Biochemist: The target is a Rieske domain-containing protein from Pseudomonadota, possibly a single domain of it: MDKKQAASEWIRVCNITEIPDDMGFKLQIENDYAIAAFRVGQEYFVVEDKCTHGAASLSEGFIEGFEIECPFHGGKFDLRSGKPTAFPCTLSIQTHEVRIEENALYALIYLDKIQPENNDR

The starting minibinder is: GEAELRALLERVEREFLARIREEIAAGKYEIVRLSGAPGPSQADRMAMLARLREELSRALREEGFYFSPEREEELLAEVWMAVLREIRADLAAQ

Here is the predicted structure of the unmutated complex.
Amino acid sequence: MDKKQAASEWIRVCNITEIPDDMGFKLQIENDYAIAAFRVGQEYFVVEDKCTHGAASLSEGFIEGFEIECPFHGGKFDLRSGKPTAFPCTLSIQTHEVRIEENALYALIYLDKIQPENNDR
Amino acid sequence: GEAELRALLERVEREFLARIREEIAAGKYEIVRLSGAPGPSQADRMAMLARLREELSRALREEGFYFSPEREEELLAEVWMAVLREIRADLAAQ
């Protein structure tokens, strides 16, 4: 009866009041992985912070409905699915399942995103 | 080395932002609403970014820095985001 868990962990991101109305809240998980939290109405979303086109931070982008516009190249992603919705972005960004507990936002992070590189042990 | 690179990036940012601030004050850009706050139009932001890319690339070459295209893009993004933050703060304060 080996019960192998999916390789993920719930991480506390922030209190929901820390998420600005007009941009995202960034949390650095590891040296090469950060997440961005967004509030749209009464809904919360967490996605990877790095735009797939480059080193841009989506937490500093522009929110319109359920879309986030990359502030560097102007491409857009759907916050619900991570899918690109406007050129030049053509690759999806990682989304993370969220939960709210006692006004704190939690995101389900995969362990390969929170462990150091093998050569960094 | 790294100290020289950091100083160069700060100089490019400072000089570029100063020019953008003068141009905004002169009414050269279309100001629209972005996430409920004022900011330059997308067309104007893309034009600004194109100018910054050229200026940064020139400054790097003049100081003897030669990076891969990927690394230059990372440096450009860093400087651009710093400039954009200041522009957004300026316009929000008006």

Structural biologist: The structures are computed, and every outcome comes from a score for the predicted interface rather than from a measurement.

Biochemist: The first change is L49->K, in the binder's second helix, where leucine rests against the target's F72. What happens?

Structural biologist: It is predicted to destabilize the complex, so leucine stays. Lysine still touches F72 and hydrogen bonds to its backbone, but the binder shifts position. A charged side chain is probably a poorer cover for that aromatic ring.

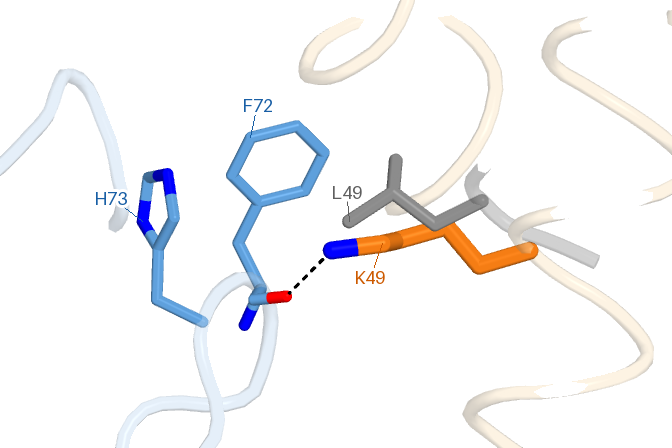
The binder's L49->K beside the target's F72 and H73, with the old side chain gray, the new one orange and target residues blue. These views use one predicted model apiece and draw its polar contacts as dashes; the text goes by what most predictions agree on, which may be fewer bonds.

Biochemist: The binder's loop residue S35 touches the target's D22 and hydrogen bonds to the backbone of I63. How does S35->N fare?

Structural biologist: The score is about level, and serine is retained. Asparagine hydrogen bonds to the backbone of the target's D21 and leans on I63, apparently trading one polar attachment for a comparable one.

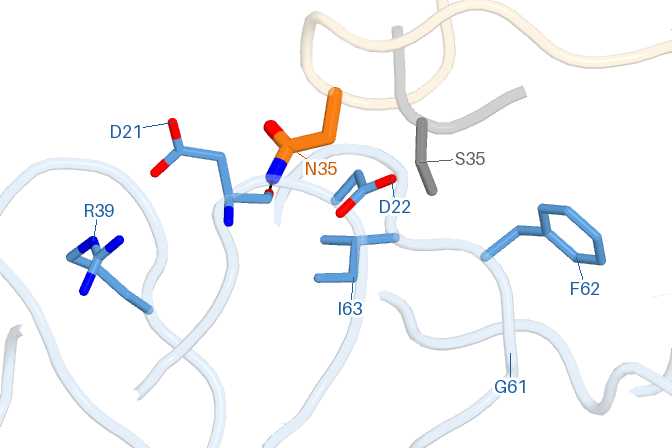
S35->N, with target residues including D21, D22 and I63.

Biochemist: In the binder's third helix, E73 lies against the target's F72 and hydrogen bonds to H73. What about E73->V?

Structural biologist: That variant is a poorer predicted binder and is dropped. Valine still reaches F72 but cannot hydrogen bond to the histidine, which likely explains the loss.

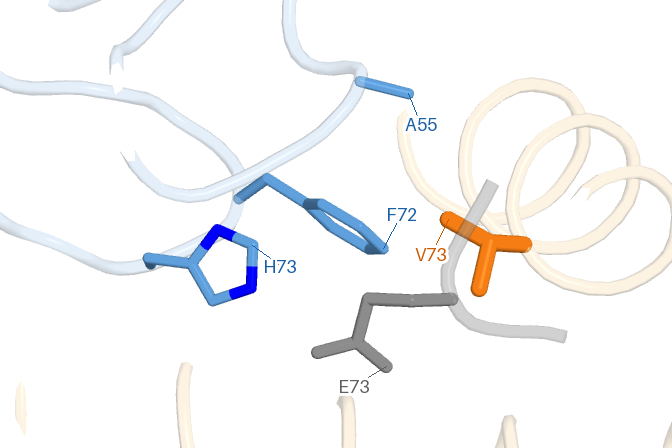
E73->V, with the target's A55, F72 and H73.

Biochemist: Further along that helix, R88 touches the target's F62 and hydrogen bonds to the backbone of E60. And R88->Q?

Structural biologist: It is predicted to be harmless, with no gain, so arginine remains. Glutamine keeps the F62 contact without the hydrogen bond, suggesting that this bond is dispensable here.

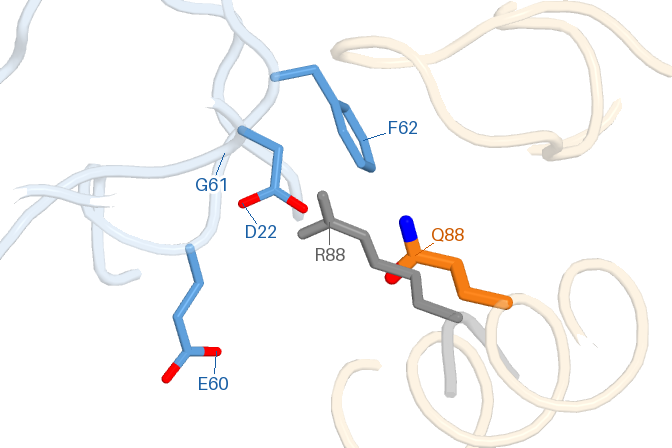
R88->Q, with the target's D22, E60, G61 and F62.

Biochemist: The binder's R85, on the same helix, lies against the target's E60 and forms a salt bridge with it. What does R85->S do?

Structural biologist: It is expected to reduce affinity sharply and is rejected. The prediction no longer places the binder reliably, so I cannot describe new contacts. Serine is short and uncharged, and losing the pairing with E60 is the likely cause.

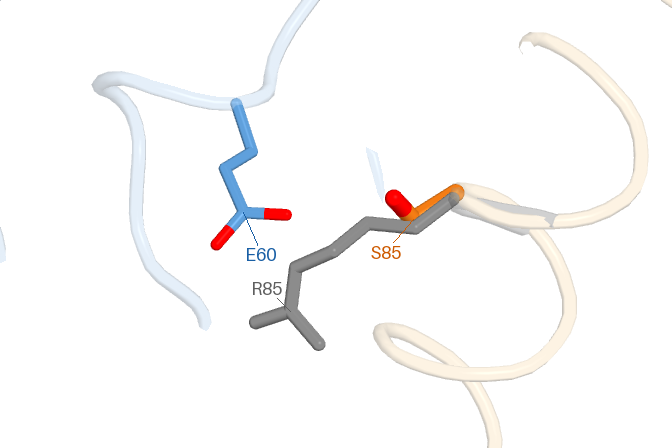
R85->S near the target's E60, with the variant laid onto the earlier design's pose.

Biochemist: In the binder's second helix, R45 touches the target's F62 and forms a salt bridge with E69. How does R45->K compare?

Structural biologist: It is far inferior by the score, so arginine stays. No trustworthy binding arrangement emerges, even though the charge is preserved. Arginine's longer reach and flat guanidinium group may let it serve the ring and the carboxylate together in a way lysine cannot.

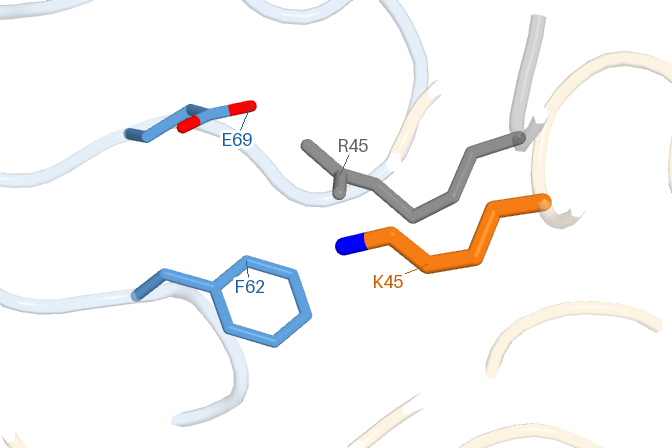
R45->K, with the target's F62 and E69.

Biochemist: The binder's L84, in the third helix, also contacts the target's F62. What comes of L84->F?

Structural biologist: That change is predicted to be harmful and is not kept. Phenylalanine still meets F62, so the contacts alone do not explain it. Perhaps the rigid, bulkier ring fits less well.

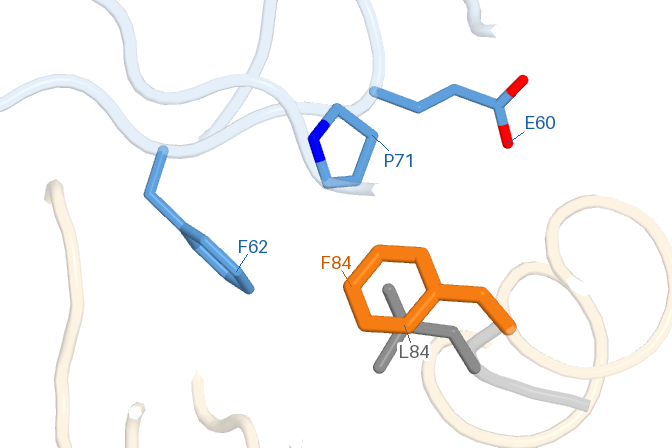
L84->F, with the target's E60, F62 and P71.

Biochemist: And L84->K, replacing the same leucine beside the target's F62?

Structural biologist: It is predicted to destabilize the complex severely, and the binder's placement becomes uncertain. Burying a charge there is probably costly. Together, the two variants suggest that this spot needs both nonpolar character and a shape like leucine's. The starting sequence remains the best design so far.

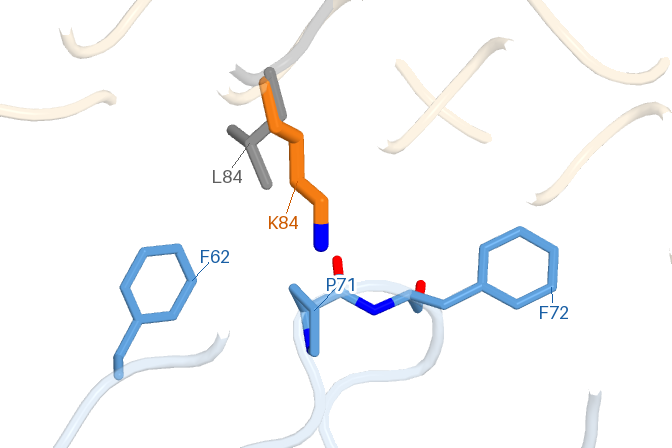
L84->K, with the variant laid onto the earlier design's pose near the target's F62, P71 and F72.

Biochemist: A92, near the end of the binder's third helix, has no consistent contact with the target. What about A92->R?

Structural biologist: This is a better predicted binder and becomes the best design so far. Arginine forms a salt bridge with the target's D22, plausibly extending the interface to an acidic group that alanine cannot reach.

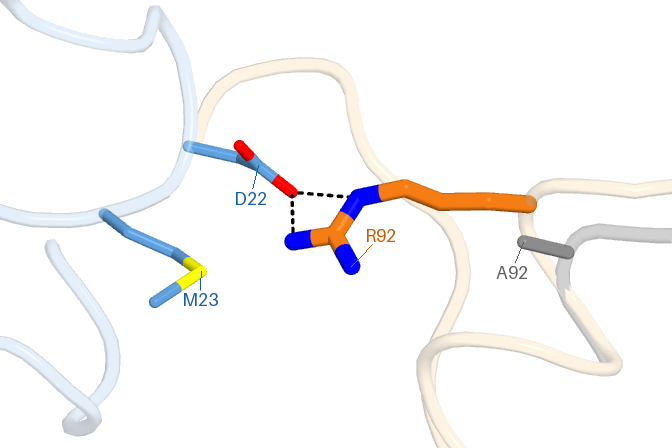
A92->R, with the target's D22 and M23.

Biochemist: With R92 in place, the change is G36->R, at a binder loop position that makes no regular target contact. What is the result?

Structural biologist: Affinity is expected to fall, so glycine stays. Arginine only grazes the target's P20, D21, D22 and V40. Meanwhile the binder's L34 loses the target's F62, and S35 loses both D22 and its hydrogen bond to I63. The loop seems to give up established contacts for little in return.

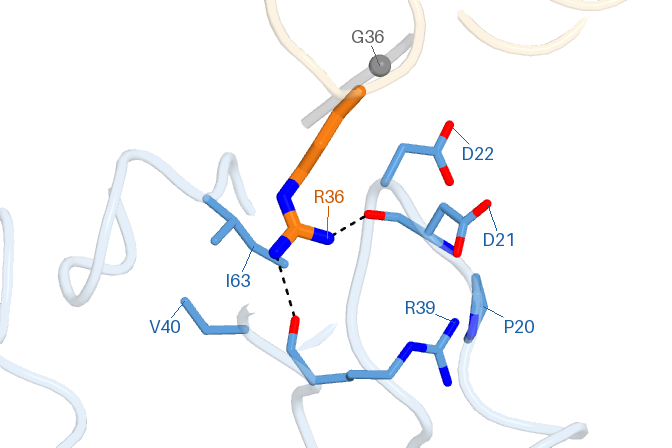
G36->R, with target residues including P20, D21, D22 and V40.

Biochemist: G39, in the same binder loop, also lacks a lasting target contact. How does G39->R fare?

Structural biologist: It is predicted to stabilize the complex and joins R92 in the best design so far. Arginine lies against the target's F62 and forms a salt bridge with E64, while the binder's L84 gains contact with P71. The same L34 and S35 contacts disappear, but this time the replacements appear to outweigh them. As at binder position 45, arginine seems to suit an aromatic ring with an acidic neighbor.

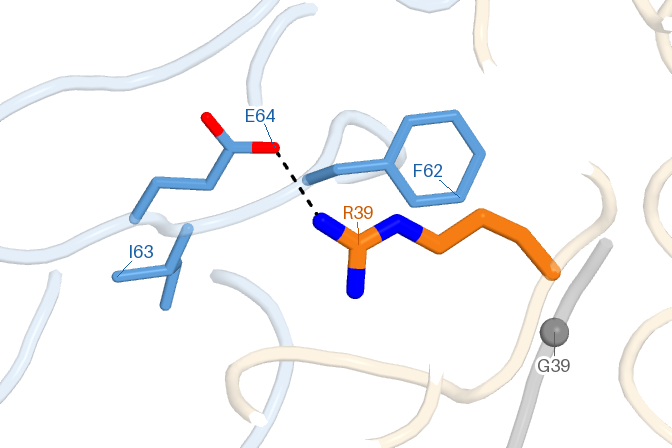
G39->R, with the target's F62, I63 and E64.

Biochemist: In that design, A77 on the binder's third helix touches the target's A55 and F72. What does A77->L do?

Structural biologist: It is expected to enhance affinity and is carried forward with both new arginines. Leucine keeps those contacts and also reaches the target's A56. The larger nonpolar side chain probably fills space that alanine leaves empty.

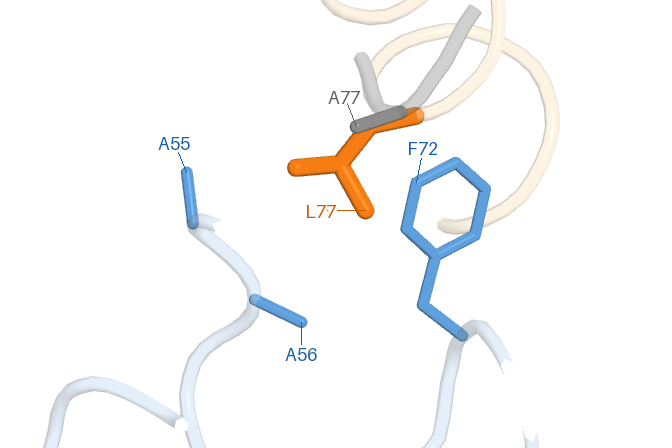
A77->L, with the target's A55, A56 and F72.

Biochemist: The binder's G36 now just brushes the target's D22. What does G36->R do in this background?

Structural biologist: It is predicted to be neutral and is not adopted. Arginine meets the target's D21 in a salt bridge, and the binder's R88 gains a hydrogen bond to the backbone of D22. The earlier penalty may be absent because the L34 and S35 contacts are already gone. The contacts do not explain why the additions bring no benefit.

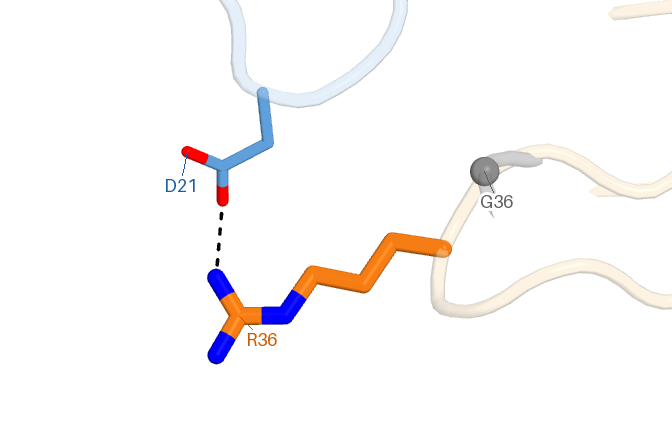
G36->R beside the target's D21, with the old binder laid onto the new pose.

Biochemist: P38, in that binder loop, makes no persistent contact with the target. What about P38->A?

Structural biologist: The score hardly moves, and proline is retained. Alanine makes no steady contact either. The binder's R39 gains a hydrogen bond to the backbone of the target's I63, and R88 gains a backbone hydrogen bond and a salt bridge with D22. Greater loop flexibility might offset those gains, but that is a guess.

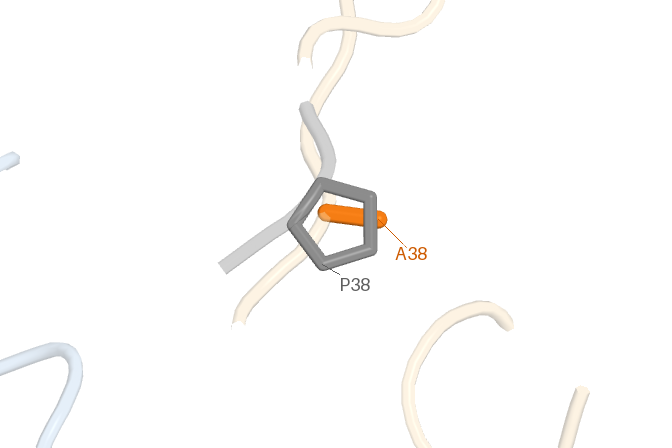
P38->A, with no target residue close enough to be drawn.

Biochemist: The binder's R92 has its salt bridge with the target's D22. How does R92->K compare?

Structural biologist: It is an equally good predicted binder, and arginine stays. Lysine preserves the bridge, so positive charge appears sufficient here, unlike at position 45. The binder's R39 also regains its bridge to the target's E64, which evidently comes and goes between predictions.

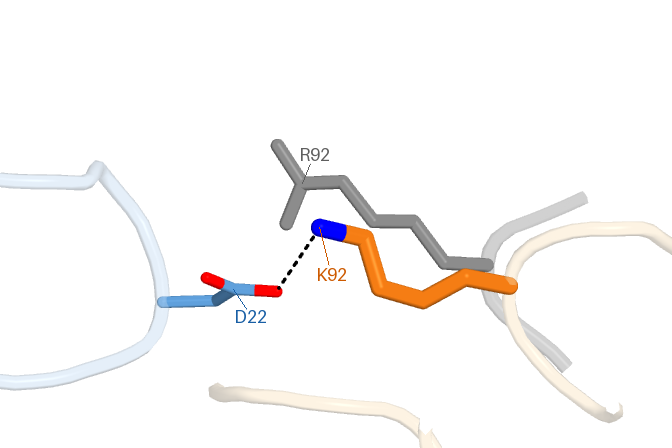
R92->K, with the target's D22.

Biochemist: A89, in the binder's third helix, does not consistently touch the target. And A89->K?

Structural biologist: Predicted affinity is essentially unchanged, so alanine remains. Lysine finds no regular partner, suggesting that added positive charge does little without an acidic group in reach.

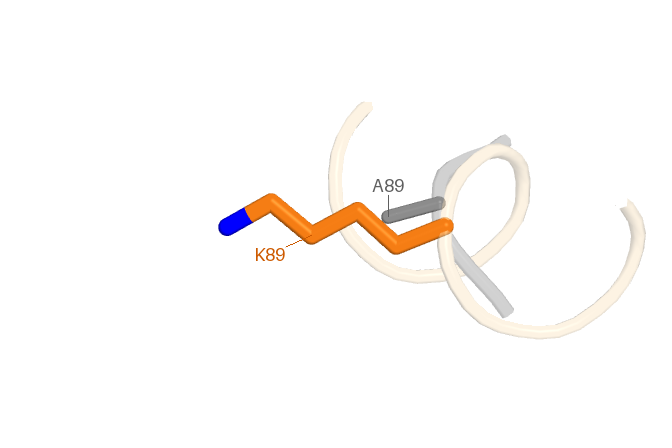
A89->K, with no target residue close enough to be drawn.

Biochemist: R19, in the binder's first helix, has no stable target contact either. What does R19->E do?

Structural biologist: The charge reversal is predicted to be harmless but no help, and is not kept. Glutamate also stays clear of the target, which probably explains the indifference.

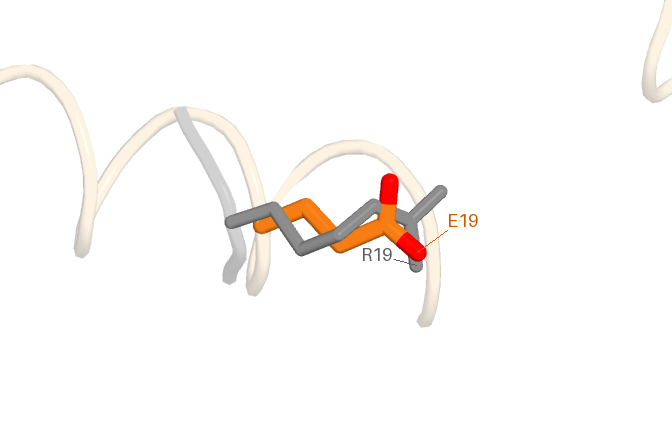
R19->E, with no target residue close enough to be drawn.

Biochemist: Which design is best overall?

Structural biologist: The one combining A92->R, G39->R and A77->L. It is far superior to the start by the score, and its interface is predicted with confidence. Its sequence is: GEAELRALLERVEREFLARIREEIAAGKYEIVRLSGAPRPSQADRMAMLARLREELSRALREEGFYFSPEREEELLLEVWMAVLREIRADLRAQ

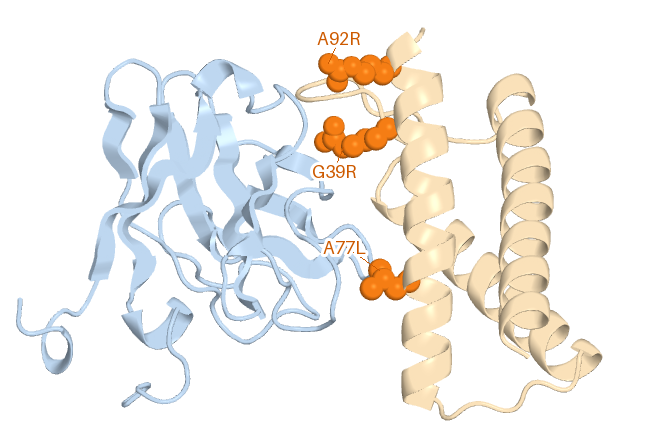
The whole final complex, with the target pale blue, the binder pale orange and the side chains that differ from the start as orange spheres.

Biochemist: What does this target want from a binder?

Structural biologist: The predictions favor nonpolar cover for the target's F62, P71 and F72, with positive side chains meeting the surrounding acids. The binder's L49, L76, L77 and W80 gather around F72, while M81 and L84 meet P71 and L84 also touches F62. Leucine is the preferred residue among those tried at 49, 77 and 84, though 76, 80 and 81 are untested.

Among the binder's polar positions, the predictions favor arginine at 45, for the target's F62 and E69, and at 85, for E60. They also favor arginine at 39 against F62, arginine or lysine at 92 for D22, and glutamate at 73 to hydrogen bond with H73. Binder positions 19, 35, 38, 88 and 89 tolerate the substitutions tried.

The predictions argue against lysine at binder positions 45, 49 and 84, phenylalanine at 84, and removing the polar groups at 73 and 85. They also give no reason to add charge that lacks a partner, or to disturb the loop unless its new contacts repay those it loses.